Target, a type II toxin-antitoxin system VapC family toxin from Cyanophyceae: MTLDYVLDSNIFILLFNDQLDEPIPEGRLGFSVITEIELLSFAGLSDEDGQLIRQQLQVLERLPLDEAVSERAIRLRRRFRLKTPDAIVVASALVADAVLLTNDQQLLGVEGLRARALKMREAR

Starting antibody Fv: VH: EVQLLESGGGLVQPGGSLRLSCAASGFTFSKHNMAWVRQAPGKGLEWVSLLNPDGDDSYYADSVKGRFTISRDNSKNTLFLQMNRLRVEDTAVYFCVRHGNIFLGGLDLWGRGTLVTVSS VL: DIQMTQSPSTLSASVGDRVTMTCRASQTYILRLAWYQQKPGKAPKLLIYQTNNLHSGIPSRFSGSGSGTEFTLTISSLQPDDVATYYCQQRNGGYTFGLGTKVEIK

In silico complex, binder last:
């Protein structure tokens, strides 16, 4: 299975708060199970907000934590000392042969990962 | 009663300034993003500016950036738009708007609008 | 920014007709499309948020659908009270309204 982009949690948060200054790129879009967990486990999230987030995710490709992703995440943790959630997100993008959309500077620096930050609106 | 009420519109010459106010009531003002949307006579809706609940992150349409300043006073439940160096093309009805659901909601509460006319 | 093209610009129909109008995005994406109704001389009001969620207090004859580049607002049985201009809005990396569809009674 191939995707064009995998979105990290921080991209969704920026989008939901109207903080992006460019659109999400066109293509086949997916997200890791880690991203789903992080978005839906936010402290103080109302049931209504949670249902709206689920609705948005339903139209995107959900990437499970399967054997291929697990194997890749193990190698990533050993090589880059990534925390397990980050390693799973990066592994999901690599297994899907996709660009990881993220504004996380640590993930943007992972060797061998195609990663791209999006422009943020300037705060005033 | 949940409402937004704009004031401060009027007639002004090009290059002049106006300050719009928006009084909010009936909801917890300090928990919402707030916005200004304008509508030129006979035209569609145009987003102008957005301000976060704490009042420290503001966003502007390119057409007004550098000339308009959005602000709020949460102790008075009031949103403001300072408009400087006004141009004829800024002529519009200006609506105060509440951002509904923090993450994904629409613009769920609109004021009745205040008319700004920029004319020589 | 994603450009939003609404069609038709004006729509005339009879009371009781099923009415459909469209909003087309310049690129494929669907995260946060909303629909607003504006009656002459009045402020807009929210009808539908996030493509197909009916806002509180809006009659069930209004519905939304769509994905990819094409989104629709449908009025299942047009009423005189529905004479208005309808705007779509997207918030995917931008903040863009369509130009509107004016709905009239024949």
């Amino acid at each position: 299975m191939t995707l064009d982009y995998v979105l990290d949690s921080n991209i969704f948060i920026l989008l939901f708060n109207d903080q992006l200054d460019e659109p999400i790129p066109e293509g086949r879009l997916g997200f890791s199970v880690i991203t789903e967990i992080e978005l839906l486990s936010f402290a103080g999230l109302s049931d209504e907000d949670g249902q709206l987030i689920r609705q948005q995710l339903q139209v995107l490709e959900r990437l499970p934590l399967d054997e291929a992703v697990s194997e890749r995440a193990i190698r990533l943790r050993r090589r880059f000392r990534l925390k397990t959630p980050d390693a799973i997100v990066v592994a999901s993008a690599l297994v899907a042969d996709a660009v990881l959309l993220t504004n996380d500077q640590q993930l943007l620096g992972v060797e061998g990962l195609r990663a791209r930050a999006l422009k943020m609106r300037e705060a005033r | 009663e949940v409402q937004l009420l704009e004031s401060g519109g009027g007639l002004v010459q090009p290059g002049g300034s106006l300050r719009l106010s928006c009084a909010a009531s009936g909801f917890t003002f300090s928990k919402h993003n707030m916005a200004w949307v304008r509508q030129a006579p006979g035209k569609g809706l145009e987003w102008v500016s957005l301000l976060n609940p704490d009042g420290d992150d503001s966003y502007y349409a390119d057409s007004v950036k550098g000339r308009f300043t959005i602000s709020r006073d949460n102790s008075k439940n009031t949103l403001f738009l300072q408009m400087n160096r006004l141009r004829v093309e800024d002529t519009a009805v200006y609506f105060c708007v509440r951002h509904g659901n923090i993450f994904l909601g629409g613009l769920d509460l609109w004021g009745r609008g205040t008319l700004v006319t920029v004319s020589s | 920014d994603i450009q939003m093209t609404q069609s038709p610009s004006t729509l005339s129909a009879s009371v009781g007709d099923r009415v459909t109008m469209t909003c087309r995005a310049s690129q494929t994406y669907i995260l946060r499309l909303a629909w607003y109704q504006q009656k002459p001389g009045k402020a807009p009001k929210l009808l539908i948020y996030q493509t197909n969620n009916l806002h509180s207090g809006i009659p069930s004859r209004f519905s939304g659908s769509g994905s990819g580049t094409e989104f629709t607002l449908t009025i299942s049985s047009l009423q005189p009270d529905d004479v208005a201009t309808y705007y779509c809005q997207q918030r995917n990396g931008g903040y863009t309204f369509g130009l509107g569809t004016k709905v009239e009674i024949k």

The site spanned target helices bearing Leu15 to Asn17 and Glu48 to Val59, the loop from Asp18 to Glu26, and the tail from Arg121 to Arg124. Numbering is sequential along each chain, and antibody residues are marked VH or VL. All structures and binding outcomes here were predicted computationally, not measured. Each variant was compared with its parent, the best design up to that point.

## Variant 1: VL position 30

VL Ile30Leu altered CDR-L1 of the starting design, whose placement was too uncertain to assign contacts. According to the structural model, the mutation increased binding, and it was kept. The leucine packed against target Ile24 and Leu29, while its backbone hydrogen-bonded to target Gln56. Moving the branch away from the backbone probably suited this hydrophobic patch.

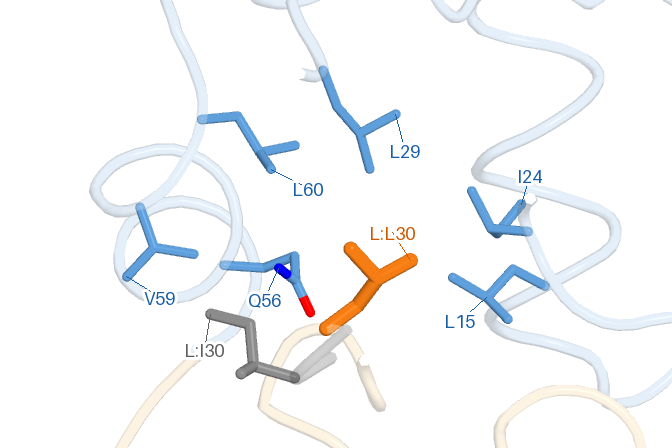
VL Ile30Leu near target Ile24, Leu29 and Gln56, with the old side chain gray, the new one orange and the target blue. Only one of the repeated predictions is pictured each time, with dashes for its possible hydrogen bonds; only those that persist from model to model count as bonds in the text.

## Variant 2: VL position 94

VL Gly94Asn replaced a CDR-L3 glycine that grazed target Arg121. Predicted binding strength seemed far lower than the parent's, and no reliable arrangement of the complex emerged. The loop may have needed glycine's small size or backbone freedom.

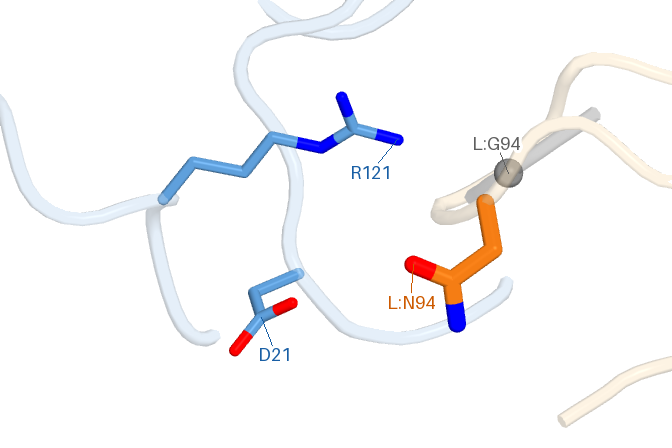
VL Gly94Asn near target Asp21 and Arg121.

## Variant 3: CDR-L1 and CDR-L3

This variant combined VL Arg32Lys, Gly94Thr and Tyr95Glu. VL Arg32 had packed on target Leu15 and formed a salt bridge with target Asp18. VL Tyr95 had packed on and hydrogen-bonded to that aspartate, while VL Gly94 brushed target Arg121.

The combination merited a look because it was predicted to impair binding severely. The complex was left unresolved. Glutamate beside target Asp18 could have been repulsive, although either other mutation might have contributed.

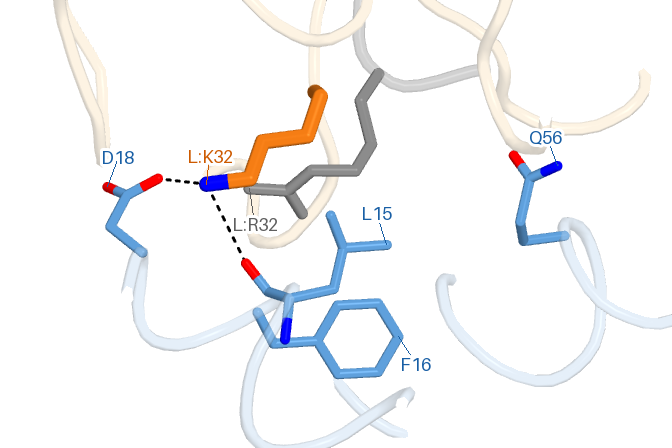
VL Arg32Lys near target Leu15, Phe16 and Asp18.

## Variant 4: CDR-H2, CDR-H3 and CDR-L2

VH Tyr59Arg and Phe103Ile came with VL Asn52Arg. The tyrosine had rested on target Arg121, the phenylalanine on target Phe16, Asp49, Leu52 and Ile53, and the asparagine had hydrogen-bonded to target Gln55.

The variant was expected to bind much less tightly than the parent, and had no dependable placement. Lost aromatic packing and repulsion from target Arg121 were both plausible causes.

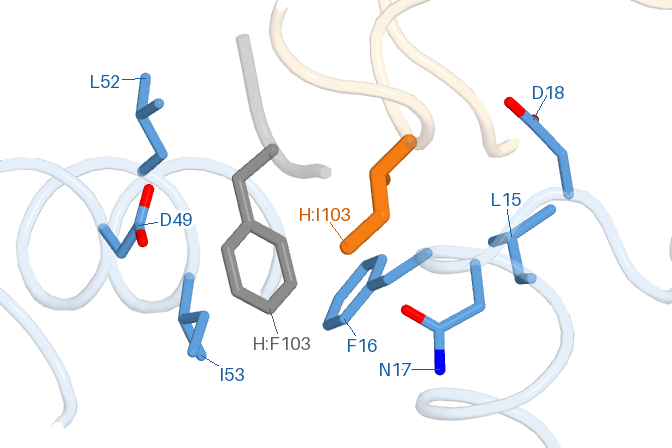
VH Phe103Ile laid onto the parent's pose, near target Phe16, Asp49, Leu52 and Ile53.

## Variant 5: VL position 28

VL Thr28Tyr enlarged a CDR-L1 residue in marginal contact with target Glu26. After this mutation, the modelled antibody likely bound far more loosely, and its position became uncertain. So light a contact did not explain the loss, though the ring may have crowded the loop.

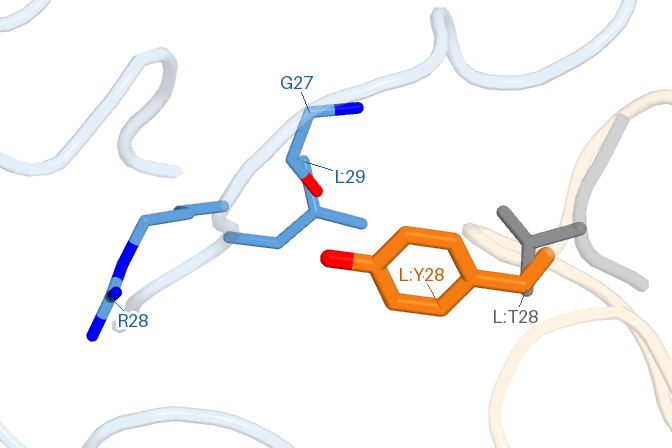
VL Thr28Tyr laid onto the parent's pose, near target Gly27, Arg28 and Leu29.

## Variant 6: VH positions 58 and 103

VH Ser58Arg replaced a serine skimming target Glu122 and Arg124, while VH Phe103Leu replaced the ring lying on target Phe16, Asp49, Leu52 and Ile53. With these mutations, the antibody was predicted to bind about as strongly, so the parent stayed.

The arginine packed on target Arg124, and the leucine retained only target Phe16 and Asp49. Either a gain offset a loss, or neither change mattered much.

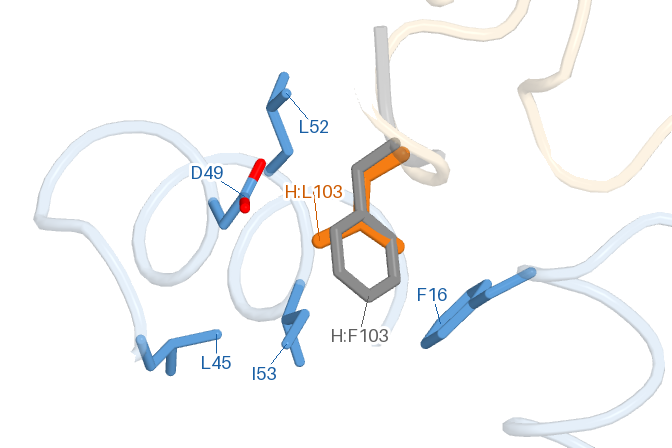
VH Phe103Leu near target Phe16, Asp49, Leu52 and Ile53.

## Variant 7: VH position 56 and VL positions 49 and 50

VH Asp56Val accompanied VL Tyr49Asp and Gln50Val. The aspartate had only grazed target Ala123. The framework tyrosine had hydrogen-bonded to target Glu48 and packed on target Leu52, and the glutamine had packed on and hydrogen-bonded to target Leu52 and Gln55.

According to the model, binding decreased sharply, and no clear complex formed. Losing side-chain hydrogen bonds and placing an acid near target Glu48 were likely contributors.

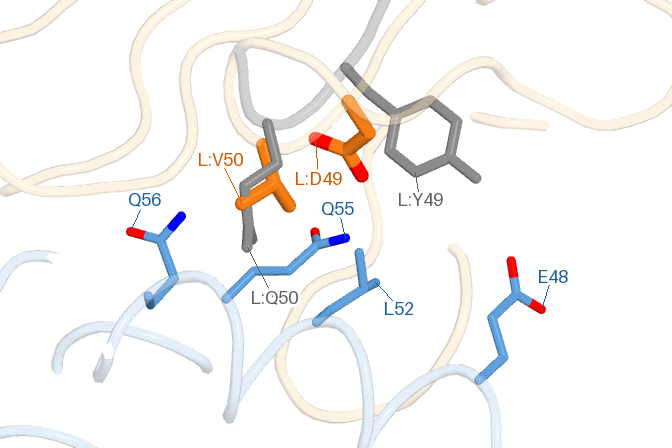
VL Gln50Val and Tyr49Asp near target Glu48, Leu52 and Gln55.

## Variant 8: CDR-H3 and CDR-L3

VH Phe103Ile and Leu104Ile were joined by VL Arg91Gly. The phenylalanine had covered the patch around target Phe16, the leucine had lightly touched target Glu48 and Leu52, and the arginine had formed a salt bridge with target Asp18.

Computed binding seemed far weaker than the parent's, with no trustworthy placement. Removing the arginine, or branching CDR-H3 side chains close to the backbone, could each have been responsible.

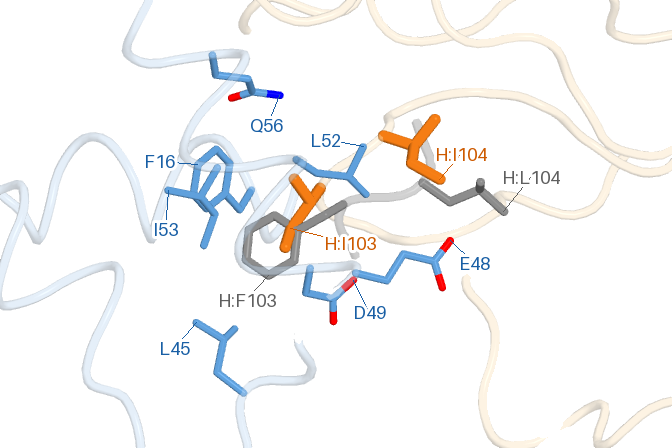
VH Phe103Ile and Leu104Ile near target Phe16, Glu48, Leu52 and Ile53.

## Variant 9: VH positions 52 and 101

VH Asn52Arg and Asn101Gly replaced residues with no persistent target contact. The pair merited a look because it was predicted to improve binding, and this variant became the parent.

The arginine just reached target Asn17 and Gln19, the glycine made no steady contact, and VH Phe103 left target Ile53. These contacts hardly explained the gain. Arginine's reach or glycine's flexibility may have helped the loops settle.

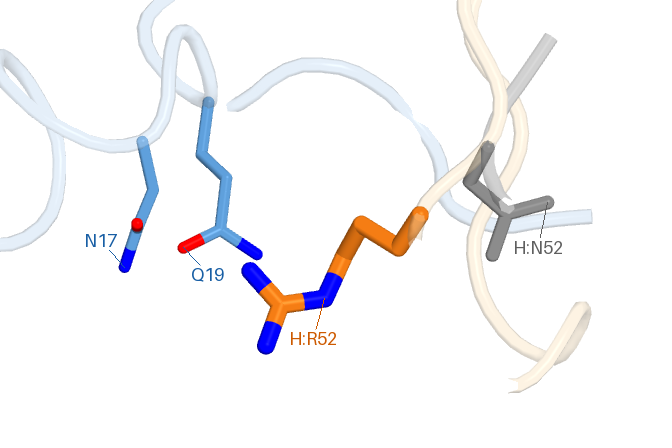
VH Asn52Arg near target Asn17 and Gln19.

## Variant 10: VH position 52 and VL position 94

VH Arg52Lys and VL Gly94Asp changed residues that brushed target Asn17 and Gln19, and target Arg121, respectively. The variant was expected to bind less tightly than the parent.

The lysine grazed only target Asn17, and the aspartate found no steady partner. VL Tyr29 gained packing on target Pro23, but VH Tyr59 lost a hydrogen bond to target Gln19. The result again suggested a preference for glycine at VL 94, though the lysine may have shared the cost.

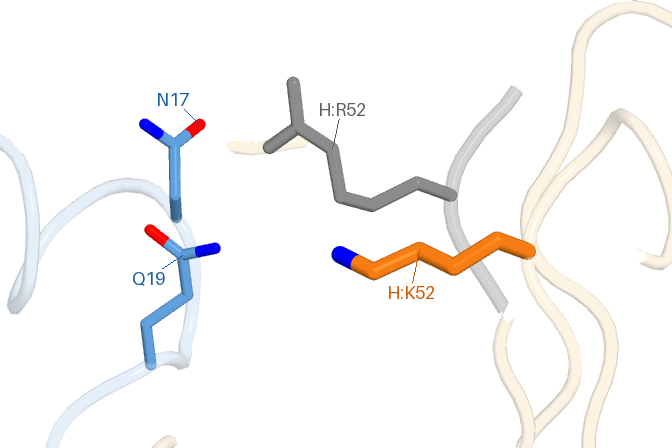
VH Arg52Lys near target Asn17 and Gln19.

## Variant 11: VL position 95

VL Tyr95Phe removed the hydroxyl from a residue that packed on and hydrogen-bonded to target Asp18. Afterwards, the modelled antibody likely bound as before, and the parent was retained.

The phenylalanine packed on target Asp18 and Arg121, and VL Leu30 regained contact with target Leu29. The hydrogen bond appeared dispensable while the ring remained.

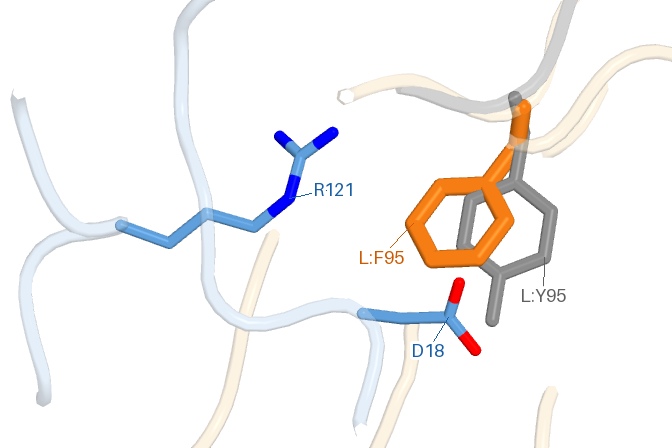
VL Tyr95Phe near target Asp18 and Arg121.

## Variant 12: VH positions 59 and 103 and VL position 53

VH Tyr59Thr and Phe103Glu came with VL Asn53Ile. In this parent, the tyrosine packed on target Gln19 and Arg121 and hydrogen-bonded to the former. The phenylalanine lay on target Phe16 and Asn17, and the asparagine hydrogen-bonded to target Gln55.

So mutated, the antibody was predicted to bind far less strongly and could not be reliably placed. A charge against target Phe16 was probably costly, but the other losses could not be separated from it.

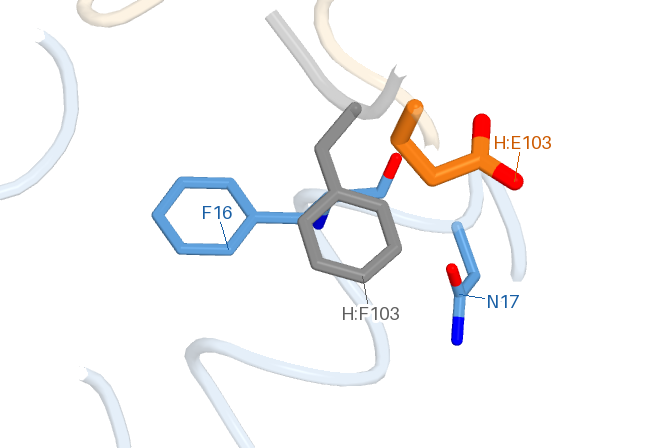
VH Phe103Glu near target Phe16 and Asn17.

## Variant 13: VH positions 104 and 106 and VL position 95

VH Leu104Phe and Gly106Arg were combined with VL Tyr95Phe. The leucine had packed on target Phe16, Leu52 and Ile53, the glycine had no lasting contact, and the tyrosine had engaged target Asp18. According to the model, binding increased, and all three mutations were carried forward.

VH Phe104 extended the packing to target Asp49, and VH Arg106 formed a salt bridge with target Glu48. VL Phe95 lay on target Asp18 and Arg121, VL Asn92 gained target Pro23, and CDR-L1 contacts shifted around target Gln56. Since VL Tyr95Phe alone had been neutral, the gain probably came from the larger hydrophobic surface, the charge pairing, or both.

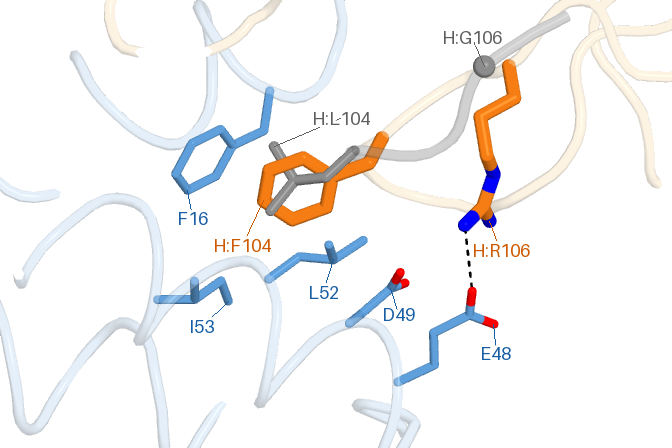
VH Leu104Phe and Gly106Arg near target Phe16, Glu48, Asp49, Leu52 and Ile53.

## Variant 14: VH position 31 and VL position 91

VH Lys31Asp changed a residue without steady target contact, and VL Arg91Ser replaced a salt-bridge partner of target Asp18. Predicted binding strength seemed lower than the parent's.

Neither new residue held on to the target. VL Gln27 and Arg32 lost hydrogen bonds to the backbones of target Ile24 and Leu15, and VH Tyr59 left target Glu122. The salt bridge may have steadied the surrounding interface.

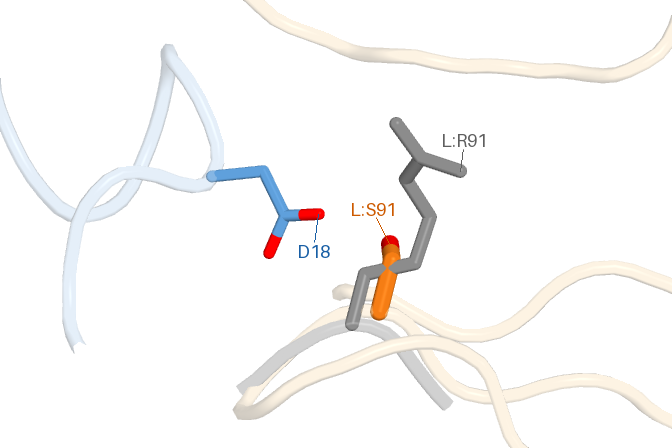
VL Arg91Ser near target Asp18.

## Variant 15: VH position 58 and VL positions 52 and 91

VH Ser58Thr accompanied VL Asn52Ser and Arg91Ser. The serine had skimmed target Glu122 to Arg124, the asparagine had hydrogen-bonded to target Gln55, and the arginine had paired with target Asp18. The combination merited a look because it was predicted to impair binding greatly.

VH Thr58 and VL Ser52 preserved their predecessors' contacts, but VL Ser91 merely grazed target Asp18. The VL Gln27 and Arg32 hydrogen bonds vanished again, as did one from the VL Gln50 backbone to target Gln55. This further implicated VL Arg91, although it was never mutated alone.

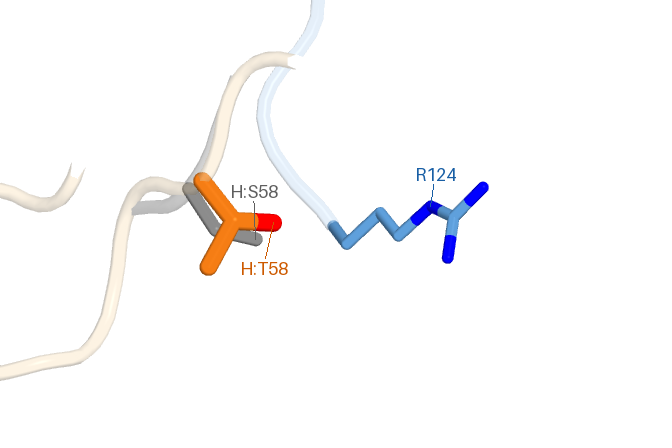
VH Ser58Thr near target Arg124.

## What the predictions favored

Variant 13 was the best design: VH: EVQLLESGGGLVQPGGSLRLSCAASGFTFSKHNMAWVRQAPGKGLEWVSLLRPDGDDSYYADSVKGRFTISRDNSKNTLFLQMNRLRVEDTAVYFCVRHGGIFFGRLDLWGRGTLVTVSS VL: DIQMTQSPSTLSASVGDRVTMTCRASQTYLLRLAWYQQKPGKAPKLLIYQTNNLHSGIPSRFSGSGSGTEFTLTISSLQPDDVATYYCQQRNGGFTFGLGTKVEIK

It carried VH Asn52Arg, Asn101Gly, Leu104Phe and Gly106Arg, with VL Ile30Leu and Tyr95Phe. Its predicted binding far exceeded the starting design's, though the modelled interface was only moderately certain.

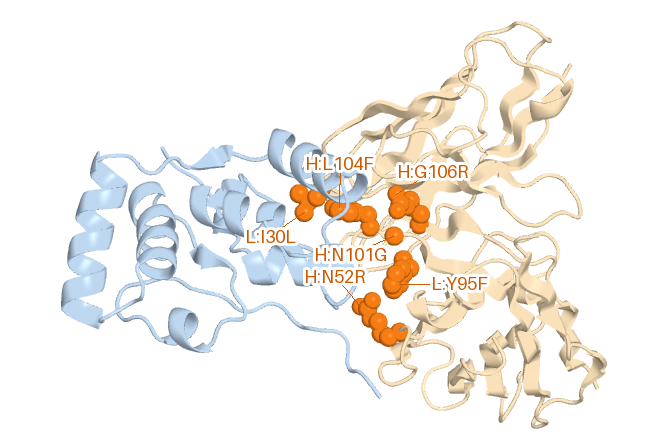
The final complex, with the target pale blue, the antibody pale orange and side chains differing from the start as orange spheres.

The predictions favored large hydrophobic side chains at VH 103 and 104 against target Phe16, Leu52 and Ile53, and leucine at VL 30 against target Ile24 and Leu29. Arginines suited the target's acids, with VL 32 and 91 at Asp18 and VH 106 at Glu48. The best design also placed aromatic rings at VH 59 and VL 95 against target Arg121, VH Arg52 at the backbone of target Asn17, and hydrogen-bonding side chains at VL 49, 50, 52 and 53 along target Glu48 to Gln55.

The predictions argued against replacing VL Gly94 or putting tyrosine at VL 28. Less directly, since these mutations came in combinations, they disfavored shortening VL Arg91, placing isoleucine at VH 103, and introducing acids beside target Phe16, Asp18 or Glu48.